The target is ribosome-binding factor A, from a member of the Myxococcota; the sequence shown may be one domain of it. This protein helps small ribosomal subunits mature.

Target sequence: MSEGRRARRVAELLRMHVTQLIARELGDPSLDALVITTVDVPDDLSIARIGVRLMVGDDDDKARKRSLRSLHRASGRLRRMLAPRLELRRVPELSFSYDTGHDAERRVEELLEEIHAESPED

The binder is a nanobody, a single antibody domain that usually grips its target with three variable loops, called CDRs. Residues are numbered sequentially along each chain as shown, not by an antibody scheme.

Starting binder sequence: QVQLQESGGGLVQAGGSLRLSCAASGTIVSTNAMGWYRQAPGKERELVAGILVFGGTGYADSVKGRFTISRDNAKNTVYLQMNSLKPEDTAVYYCAVPEDPYYLYRGSKVYWGQGTQVTVSS

Predicted structure:
Amino acid sequence: MSEGRRARRVAELLRMHVTQLIARELGDPSLDALVITTVDVPDDLSIARIGVRLMVGDDDDKARKRSLRSLHRASGRLRRMLAPRLELRRVPELSFSYDTGHDAERRVEELLEEIHAESPED
Amino acid sequence: QVQLQESGGGLVQAGGSLRLSCAASGTIVSTNAMGWYRQAPGKERELVAGILVFGGTGYADSVKGRFTISRDNAKNTVYLQMNSLKPEDTAVYYCAVPEDPYYLYRGSKVYWGQGTQVTVSS
């Protein structure tokens, strides 16, 4: 049982389940357009660092801060709901950060441009 | 493999309405996230509306209140209802579907349609 393989599997499960829980269980409109961009879990599974962003309309800093406060307030509840889904004795602590600035937007744009440029149009 | 077919574009007078459709076929599941992008001549492609895997929606500030994204899972089709159209909405509109149903996860391939022209005359 490789530690790196287990951490990657936990990260994949977290991305799927946290997305579902936010959409279906929290009932918080400030999170409706939230997208998870990254999940990083160290090998000891102590913490999950989850990058998020609003899909569009990021001109509003208040909306970004509101979404993080909502996630922070919900982190304990999210961990409790995640426990049966992950089948772990201890669910990682959840640390949310907003994926801001040019790096997050540039990464999405660069990926889309790379795929578009490599797909022959003719 | 996923194929996307946009339809519903055309020429319309300012103040008018159009409804774009994006029908998906191939190996795509009906719960995938989908987005509508547009590109005007000489400008960068921009995301104007998105619908996430569990139904949350987001809109660019320039189209909020005028455009509505919706999905018919039975038909594997996403719609963009565009009301109160303005000349600055003139662009080629593309639908996009990430291969990963949880949209914007890094490393995910994105499928693009061929685009449909929307022209709004004054």

The site is a mixed patch on the target. Its helices supply Arg15, Met16, Thr19, Gln20, Ala23, Arg24 and Asp32, its strands supply Leu34, Val35, Ile36, Thr37, Arg53 and Leu54, and its loops supply Ala33, Met55, Val56 and Asp58. Greasy side chains therefore sit close to both positive and negative charges.

The structures and binding effects described here are plausible, but all are computed predictions and none has been measured.

Each variant carries one swap and is compared with the parent, meaning the best design so far. The first parent is the starting binder, for which the model finds no binding arrangement it can trust.

## p.Phe54His

What happens when Phe54, in the binder's CDR2, becomes histidine, trading a greasy aromatic ring for a smaller, more polar one?

Prediction: the modelled interaction gets weaker, so the parent stays as it is. Neither version settles into a trustworthy pose, so no contacts are available to explain the loss. The added polarity may suit this position less well, but that is only an inference.

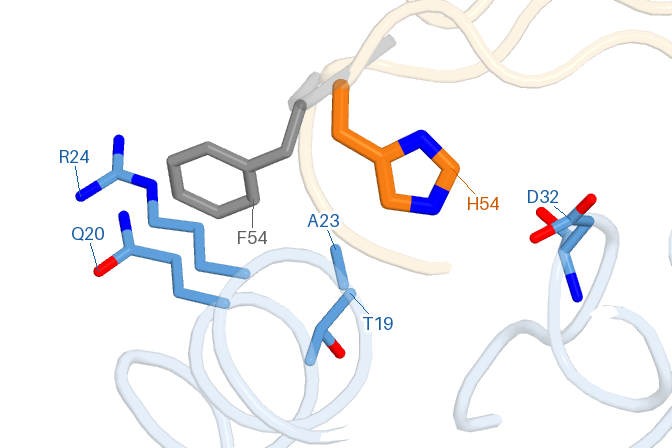
Close-up of p.Phe54His, with the old side chain in gray, the new one in orange and the target's Thr19, Gln20, Ala23, Arg24 and Asp32 in blue. Only one of the repeated predictions is pictured each time, with dashes for its possible hydrogen bonds; the description keeps to bonds found in a majority of the models.

## p.Val53Gln

Next door in CDR2, does it matter if Val53 gives way to glutamine, which is longer and polar rather than greasy?

Prediction: the modelled interaction holds steady, and the parent is kept. Both versions lack a reliable pose, so it is unclear what either side chain does at the interface. The result hints that this position tolerates a change in polarity, at least in this early parent.

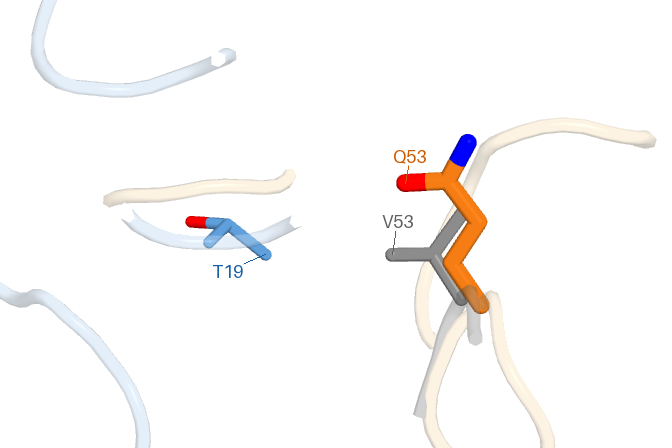
Close-up of p.Val53Gln, with the target's Thr19 drawn.

## p.Leu52Ile

Leucine and isoleucine have the same number of atoms and are both greasy, differing only in where the side chain branches. Can Leu52, also in CDR2, be exchanged for isoleucine?

Prediction: this swap makes the modelled interaction weaker, and it is not carried forward. Again there is no dependable pose before or after, so the contacts cannot say why. Since size and greasiness barely change, the side chain's shape may be what counts.

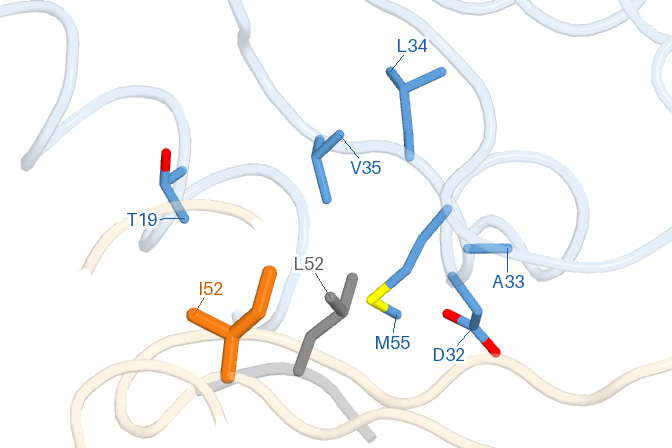
Close-up of p.Leu52Ile, with the target's Thr19, Asp32, Ala33, Leu34, Val35 and Met55 drawn.

## p.Tyr102Thr

In CDR3, the binder's third variable loop, what follows when Tyr102 shrinks to threonine, losing its aromatic ring but keeping a hydroxyl group?

Prediction: a weaker modelled interaction results, and the parent remains in place. With no trusted pose on either side of the comparison, the contacts offer no explanation. One inference is that the lost ring leaves less surface for the target to pack against.

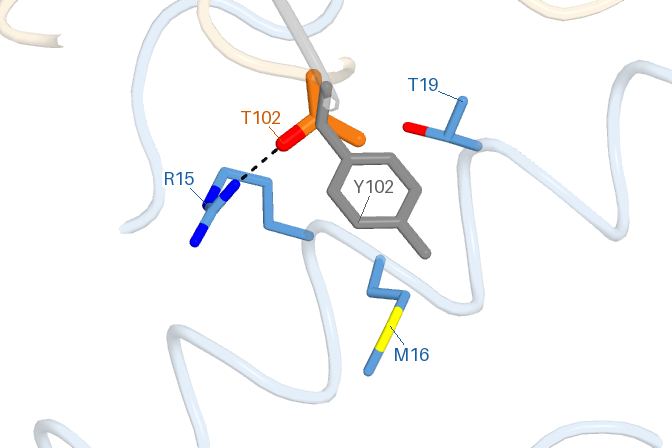
Close-up of p.Tyr102Thr, with the target's Arg15, Met16 and Thr19 drawn.

## p.Arg106Pro

Farther along CDR3, how does the binder respond when Arg106, long and positively charged, is replaced by proline, which is compact, uncharged and rigid?

Prediction: the modelled interaction gets much stronger, and this variant becomes the new parent. The old version has no reliable pose, whereas the new one does. In it, the binder's Pro106 makes only light contact with the target's Arg53, Met55 and Arg106. Such slight contact hardly accounts for a large gain by itself. A likely contribution is that a positive charge no longer sits near two target arginines.

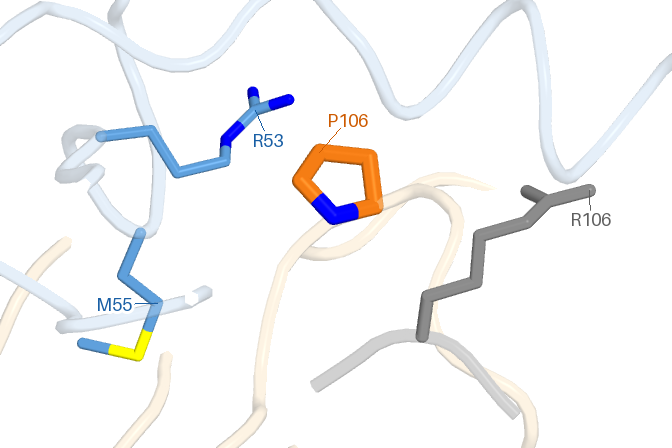
Close-up of p.Arg106Pro, with the old binder laid onto the new pose and the target's Arg53 and Met55 drawn.

## p.Tyr103Val

With proline now at position 106, what does the binder gain or lose if its CDR3 residue Tyr103 becomes valine, a much smaller side chain with no ring and no hydroxyl?

Prediction: much stronger again is the modelled interaction, so the swap is carried forward. In the previous parent, Tyr103 packs against the target's Thr37 and forms a hydrogen bond with the target's His102. Val103 gives up that hydrogen bond, keeps Thr37 and adds packing against Val35. Nearby, the binder's Tyr102 now also packs against Thr19. A small, greasy side chain plausibly matches Val35 better, although the new Tyr102 contact may contribute as well.

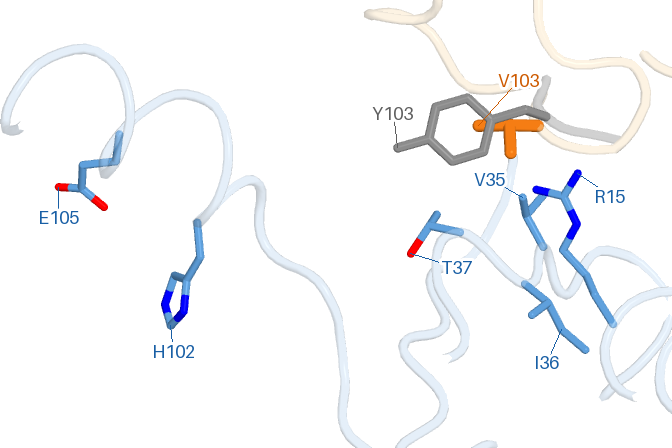
Close-up of p.Tyr103Val, with the target's Arg15, Val35, Ile36, Thr37, His102 and Glu105 drawn.

## p.Gly56Lys

Glycine has no side chain to offer. What if Gly56, in CDR2, becomes lysine, with a long arm ending in a positive charge?

Prediction: the modelled interaction gets stronger, a plain gain though not described as a large one, and the variant becomes the parent. Gly56 only grazes the target's Asp32 and Met55. Lys56 packs against Ala23 and Asp32 and forms a salt bridge with Asp32, an attraction between opposite charges. The binder's Leu47 loses its packing against Val56, yet the overall prediction still improves. The new charge pairing is the likeliest reason.

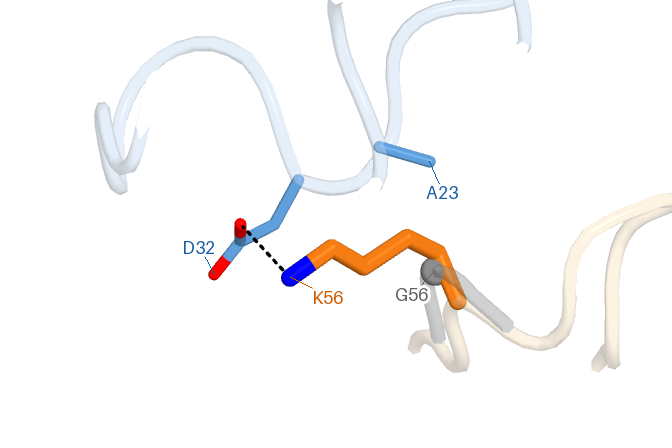
Close-up of p.Gly56Lys, with the target's Ala23 and Asp32 drawn.

## p.Gly50Leu

The parent now carries Pro106, Val103 and Lys56. Could Gly50, at the start of CDR2, also be improved by giving it a greasy side chain, leucine?

Prediction: the modelled interaction gets much weaker, and the parent is unchanged. Gly50 touches the target's Met55 only lightly, but with Leu50 the trusted pose disappears altogether. The inference is one of size: a bulky side chain may not fit where glycine leaves space.

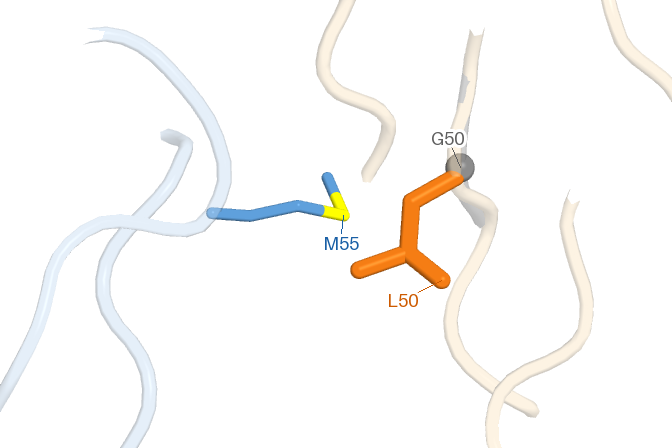
Close-up of p.Gly50Leu, with the variant laid onto the earlier design's pose and the target's Met55 drawn.

## p.Phe54Leu

Position 54 comes up again, this time in a parent with a settled pose. Will leucine, greasy but smaller and not aromatic, do the work of Phe54?

Prediction: weaker, so Phe54 is retained. The phenylalanine packs against the target's Thr19 and Gln20. Leu54 keeps both contacts and even adds Ala23, but the binder's Leu47 no longer packs against Met55. A longer local contact list therefore does not bring a better prediction. The smaller side chain may fill this spot less fully, and the loss at Leu47 may matter too.

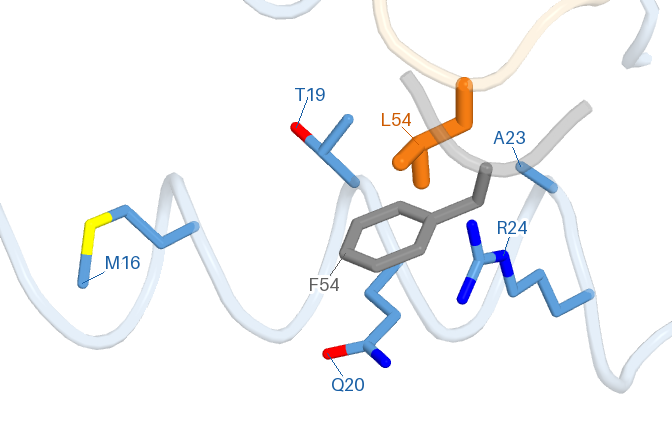
Close-up of p.Phe54Leu, with the target's Met16, Thr19, Gln20, Ala23 and Arg24 drawn.

## p.Tyr59Thr

Near the end of CDR2, is the large aromatic ring of Tyr59 needed, or will the small, polar threonine serve?

Prediction: there is no real change in the modelled interaction, and the parent carries on. Tyr59 makes slight contact with the target's Val56, and so does Thr59. With so little contact in either case, the ring probably contributes little here.

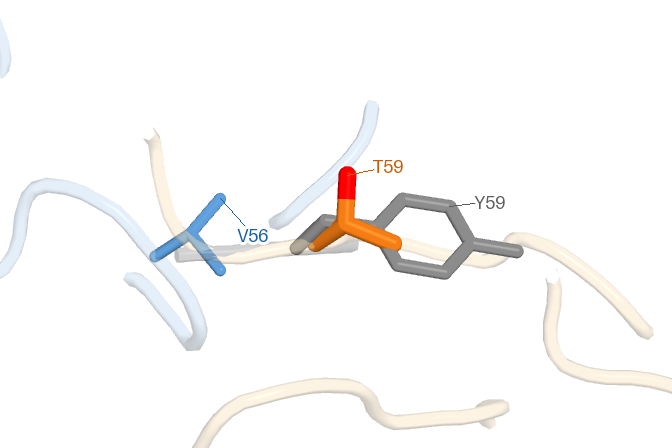
Close-up of p.Tyr59Thr, with the target's Val56 drawn.

## p.Leu104Phe

In the middle of CDR3, can the greasy Leu104 be enlarged to phenylalanine, which is also greasy but carries an aromatic ring?

Prediction: the variant has a much weaker modelled interaction, and the swap is dropped. Both side chains pack against the target's Met55, and the binder's Tyr105 even gains packing against Thr37. The listed contacts therefore do not explain the loss. Phenylalanine's extra bulk may be hard to accommodate, but this remains an inference.

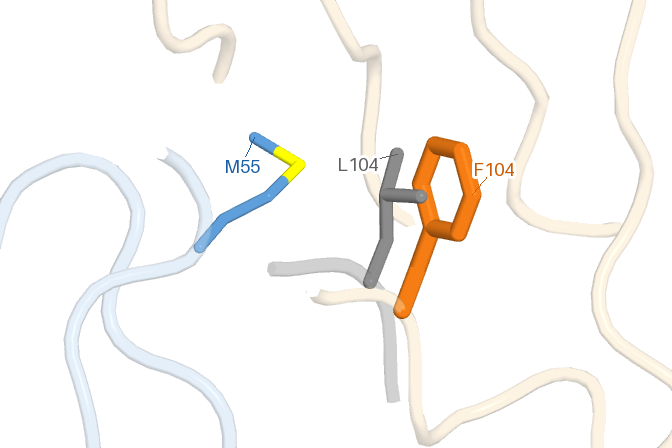
Close-up of p.Leu104Phe, with the target's Met55 drawn.

## p.Leu104Asp

What if the same Leu104 becomes aspartate, which is smaller and negatively charged?

Prediction: much weaker is the outcome here, leaving the parent as before. Leu104 packs against the target's Met55, while the aspartate variant has no reliable pose at all. A charged group is a poor substitute for a greasy one beside methionine, which plausibly explains the result.

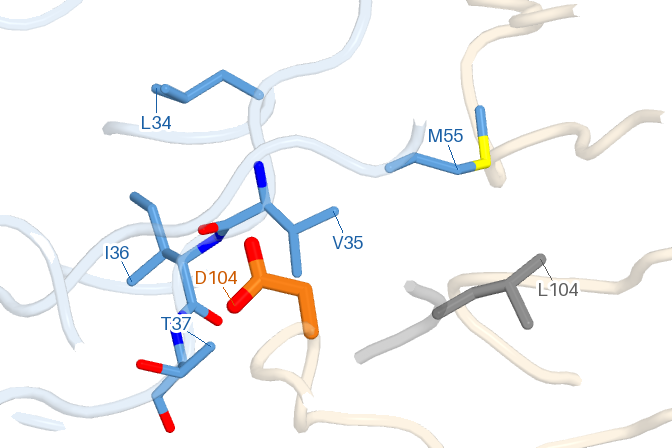
Close-up of p.Leu104Asp, with the variant laid onto the earlier design's pose and the target's Leu34, Val35, Ile36, Thr37 and Met55 drawn.

## p.Leu104Val

Valine keeps the greasy character of Leu104 but is slightly shorter. Is that a gentle enough change?

Prediction: the modelled interaction again gets much weaker, and Leu104 stays. The packing against the target's Met55 is lost along with the trusted pose. Greasiness alone seems not to be enough, and the shorter side chain may simply reach less far.

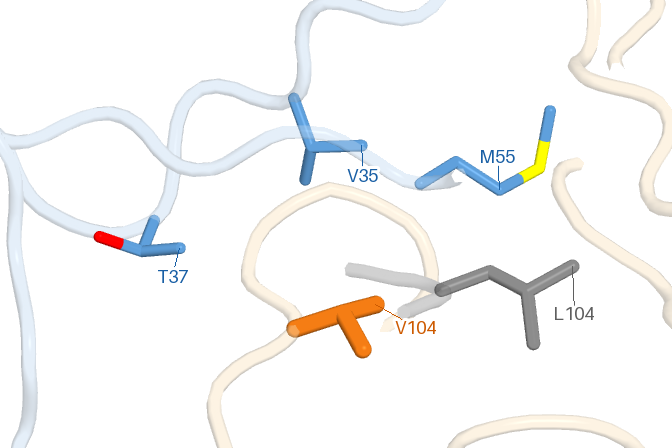
Close-up of p.Leu104Val, with the variant laid onto the earlier design's pose and the target's Val35, Thr37 and Met55 drawn.

## p.Phe54Trp

Back in CDR2, would tryptophan, aromatic like Phe54 but larger, cover more of the target?

Prediction: although it covers more, the modelled interaction gets much weaker, and the parent is kept. Trp54 holds on to the target's Thr19 and Gln20 and adds Ala23 and Arg24. Elsewhere, the binder's Leu47 loses Met55, Tyr102 loses Arg15 and Val103 loses Thr37, while Tyr105 gains Thr37. The binder's Asp61 also ends up close to the target's Asp58, and like charges repel. The larger ring may cost more across the rest of the interface than it earns locally.

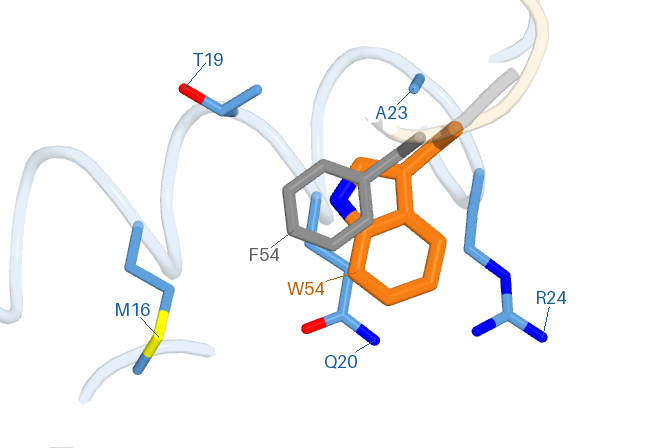
Close-up of p.Phe54Trp, with the target's Met16, Thr19, Gln20, Ala23 and Arg24 drawn.

## p.Tyr105Gln

Can Tyr105, in CDR3, be replaced by glutamine, which is polar and has no ring?

Prediction: the swap leaves the modelled interaction much weaker and is not adopted. Tyr105 packs against the target's Arg53, and in the glutamine variant no dependable pose remains. The loss of a broad aromatic surface beside the arginine is a reasonable explanation.

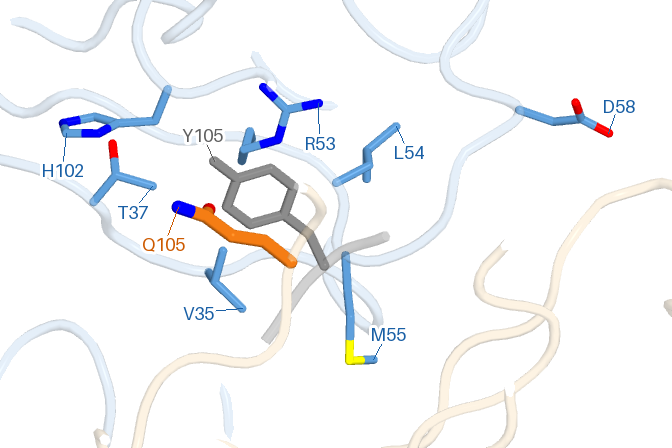
Close-up of p.Tyr105Gln, with the target's Val35, Thr37, Arg53, Leu54, Met55, Asp58 and His102 drawn.

## p.Asp100Tyr

Early in CDR3, what becomes of the binder when the negatively charged Asp100 turns into tyrosine, which is large, aromatic and uncharged?

Prediction: the modelled interaction gets much weaker, and Asp100 is kept. The aspartate forms a salt bridge with the target's Arg15. Tyrosine cannot replace that charge pairing, and the variant has no trusted pose. Losing the attraction between opposite charges is the likely cause.

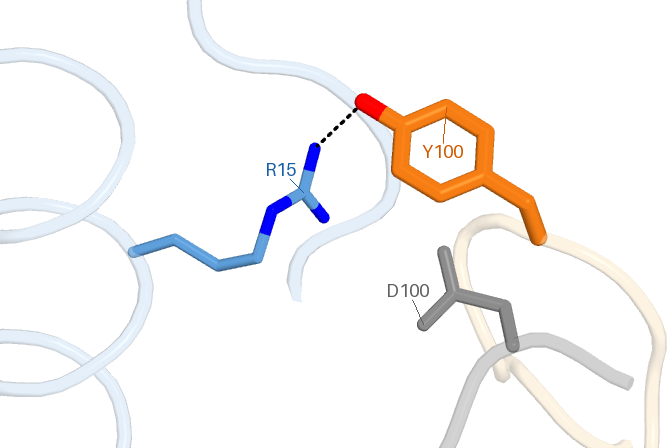
Close-up of p.Asp100Tyr, with the target's Arg15 drawn.

## p.Tyr102Glu

Position 102 returns, now within a settled pose. Does glutamate, with its negative charge, make a good replacement for Tyr102?

Prediction: no, the modelled interaction becomes much weaker, and the parent stands. Tyr102 packs against the target's Arg15, Met16 and Thr19. Glu102 forms a salt bridge with Arg15 but loses the packing there, and the binder's Val103 no longer packs against Thr37. Some contacts are gained: Leu47 packs against Val56, Tyr105 packs against Met55, and the side chain of Lys56 hydrogen-bonds to the backbone of Ala23. The likeliest reading is that one charge pairing does not make up for the aromatic packing lost.

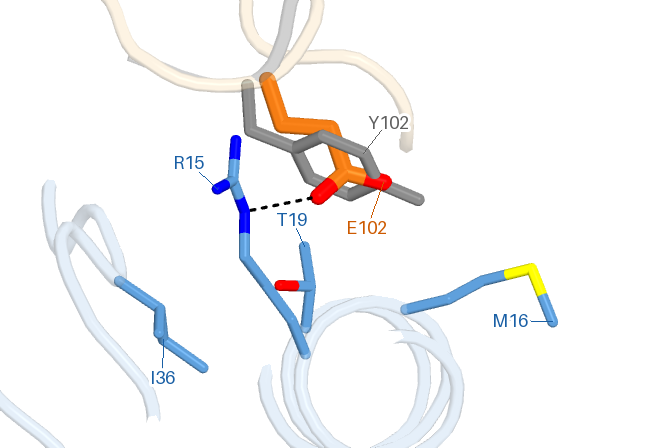
Close-up of p.Tyr102Glu, with the target's Arg15, Met16, Thr19 and Ile36 drawn.

## The best design

Which design comes out ahead overall? It is the parent carrying p.Gly56Lys/p.Tyr103Val/p.Arg106Pro, with a much stronger modelled interaction than the starting binder and a confident predicted interface.

Final binder sequence: QVQLQESGGGLVQAGGSLRLSCAASGTIVSTNAMGWYRQAPGKERELVAGILVFGKTGYADSVKGRFTISRDNAKNTVYLQMNSLKPEDTAVYYCAVPEDPYVLYPGSKVYWGQGTQVTVSS

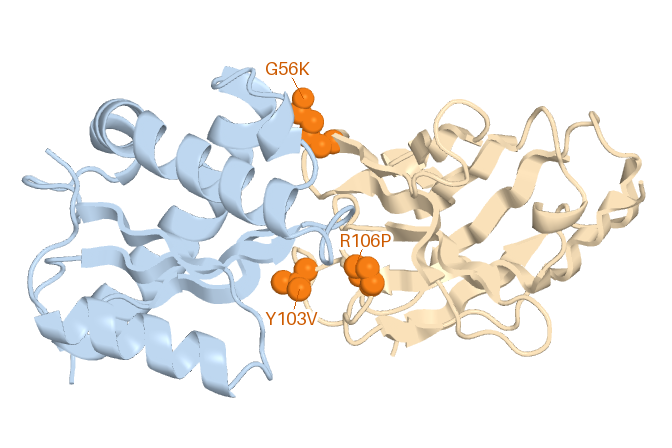
The whole final complex, with the target in pale blue, the binder in pale orange and the side chains that differ from the start shown as orange spheres.

## What this target wants from a binder

Which positions carry the interface? In the final model, CDR3 does much of the work. The predictions favor a negative charge at 100 to pair with the target's Arg15, and an aromatic ring at 102 to pack against Arg15, Met16 and Thr19. They favor a small, greasy residue at 103 beside Val35 and Thr37, leucine at 104 against Met55, and tyrosine at 105 against Arg53. Proline at 106 is much preferred to arginine, although its light contacts do not fully show why.

What does CDR2 need? Lysine at 56 suits Asp32, and phenylalanine at 54 is preferred to histidine, leucine and tryptophan. Leu52 packs against Ala33, Val35 and Met55 in the final model. Isoleucine does worse there, but that comparison predates any settled pose. Leu47, in the framework just before CDR2, also packs against Met55, though no swap tests it directly.

What should be avoided? The predictions speak against leucine at 50, where glycine is preferred, and against changing the size or greasiness of residue 104. They also warn against trading the ring at 102 for a charge, even one that finds a partner. Positions 53 and 59 look more forgiving, on the evidence of one swap each. Finally, more contacts at one residue do not guarantee a better prediction, as leucine and tryptophan at 54 both show.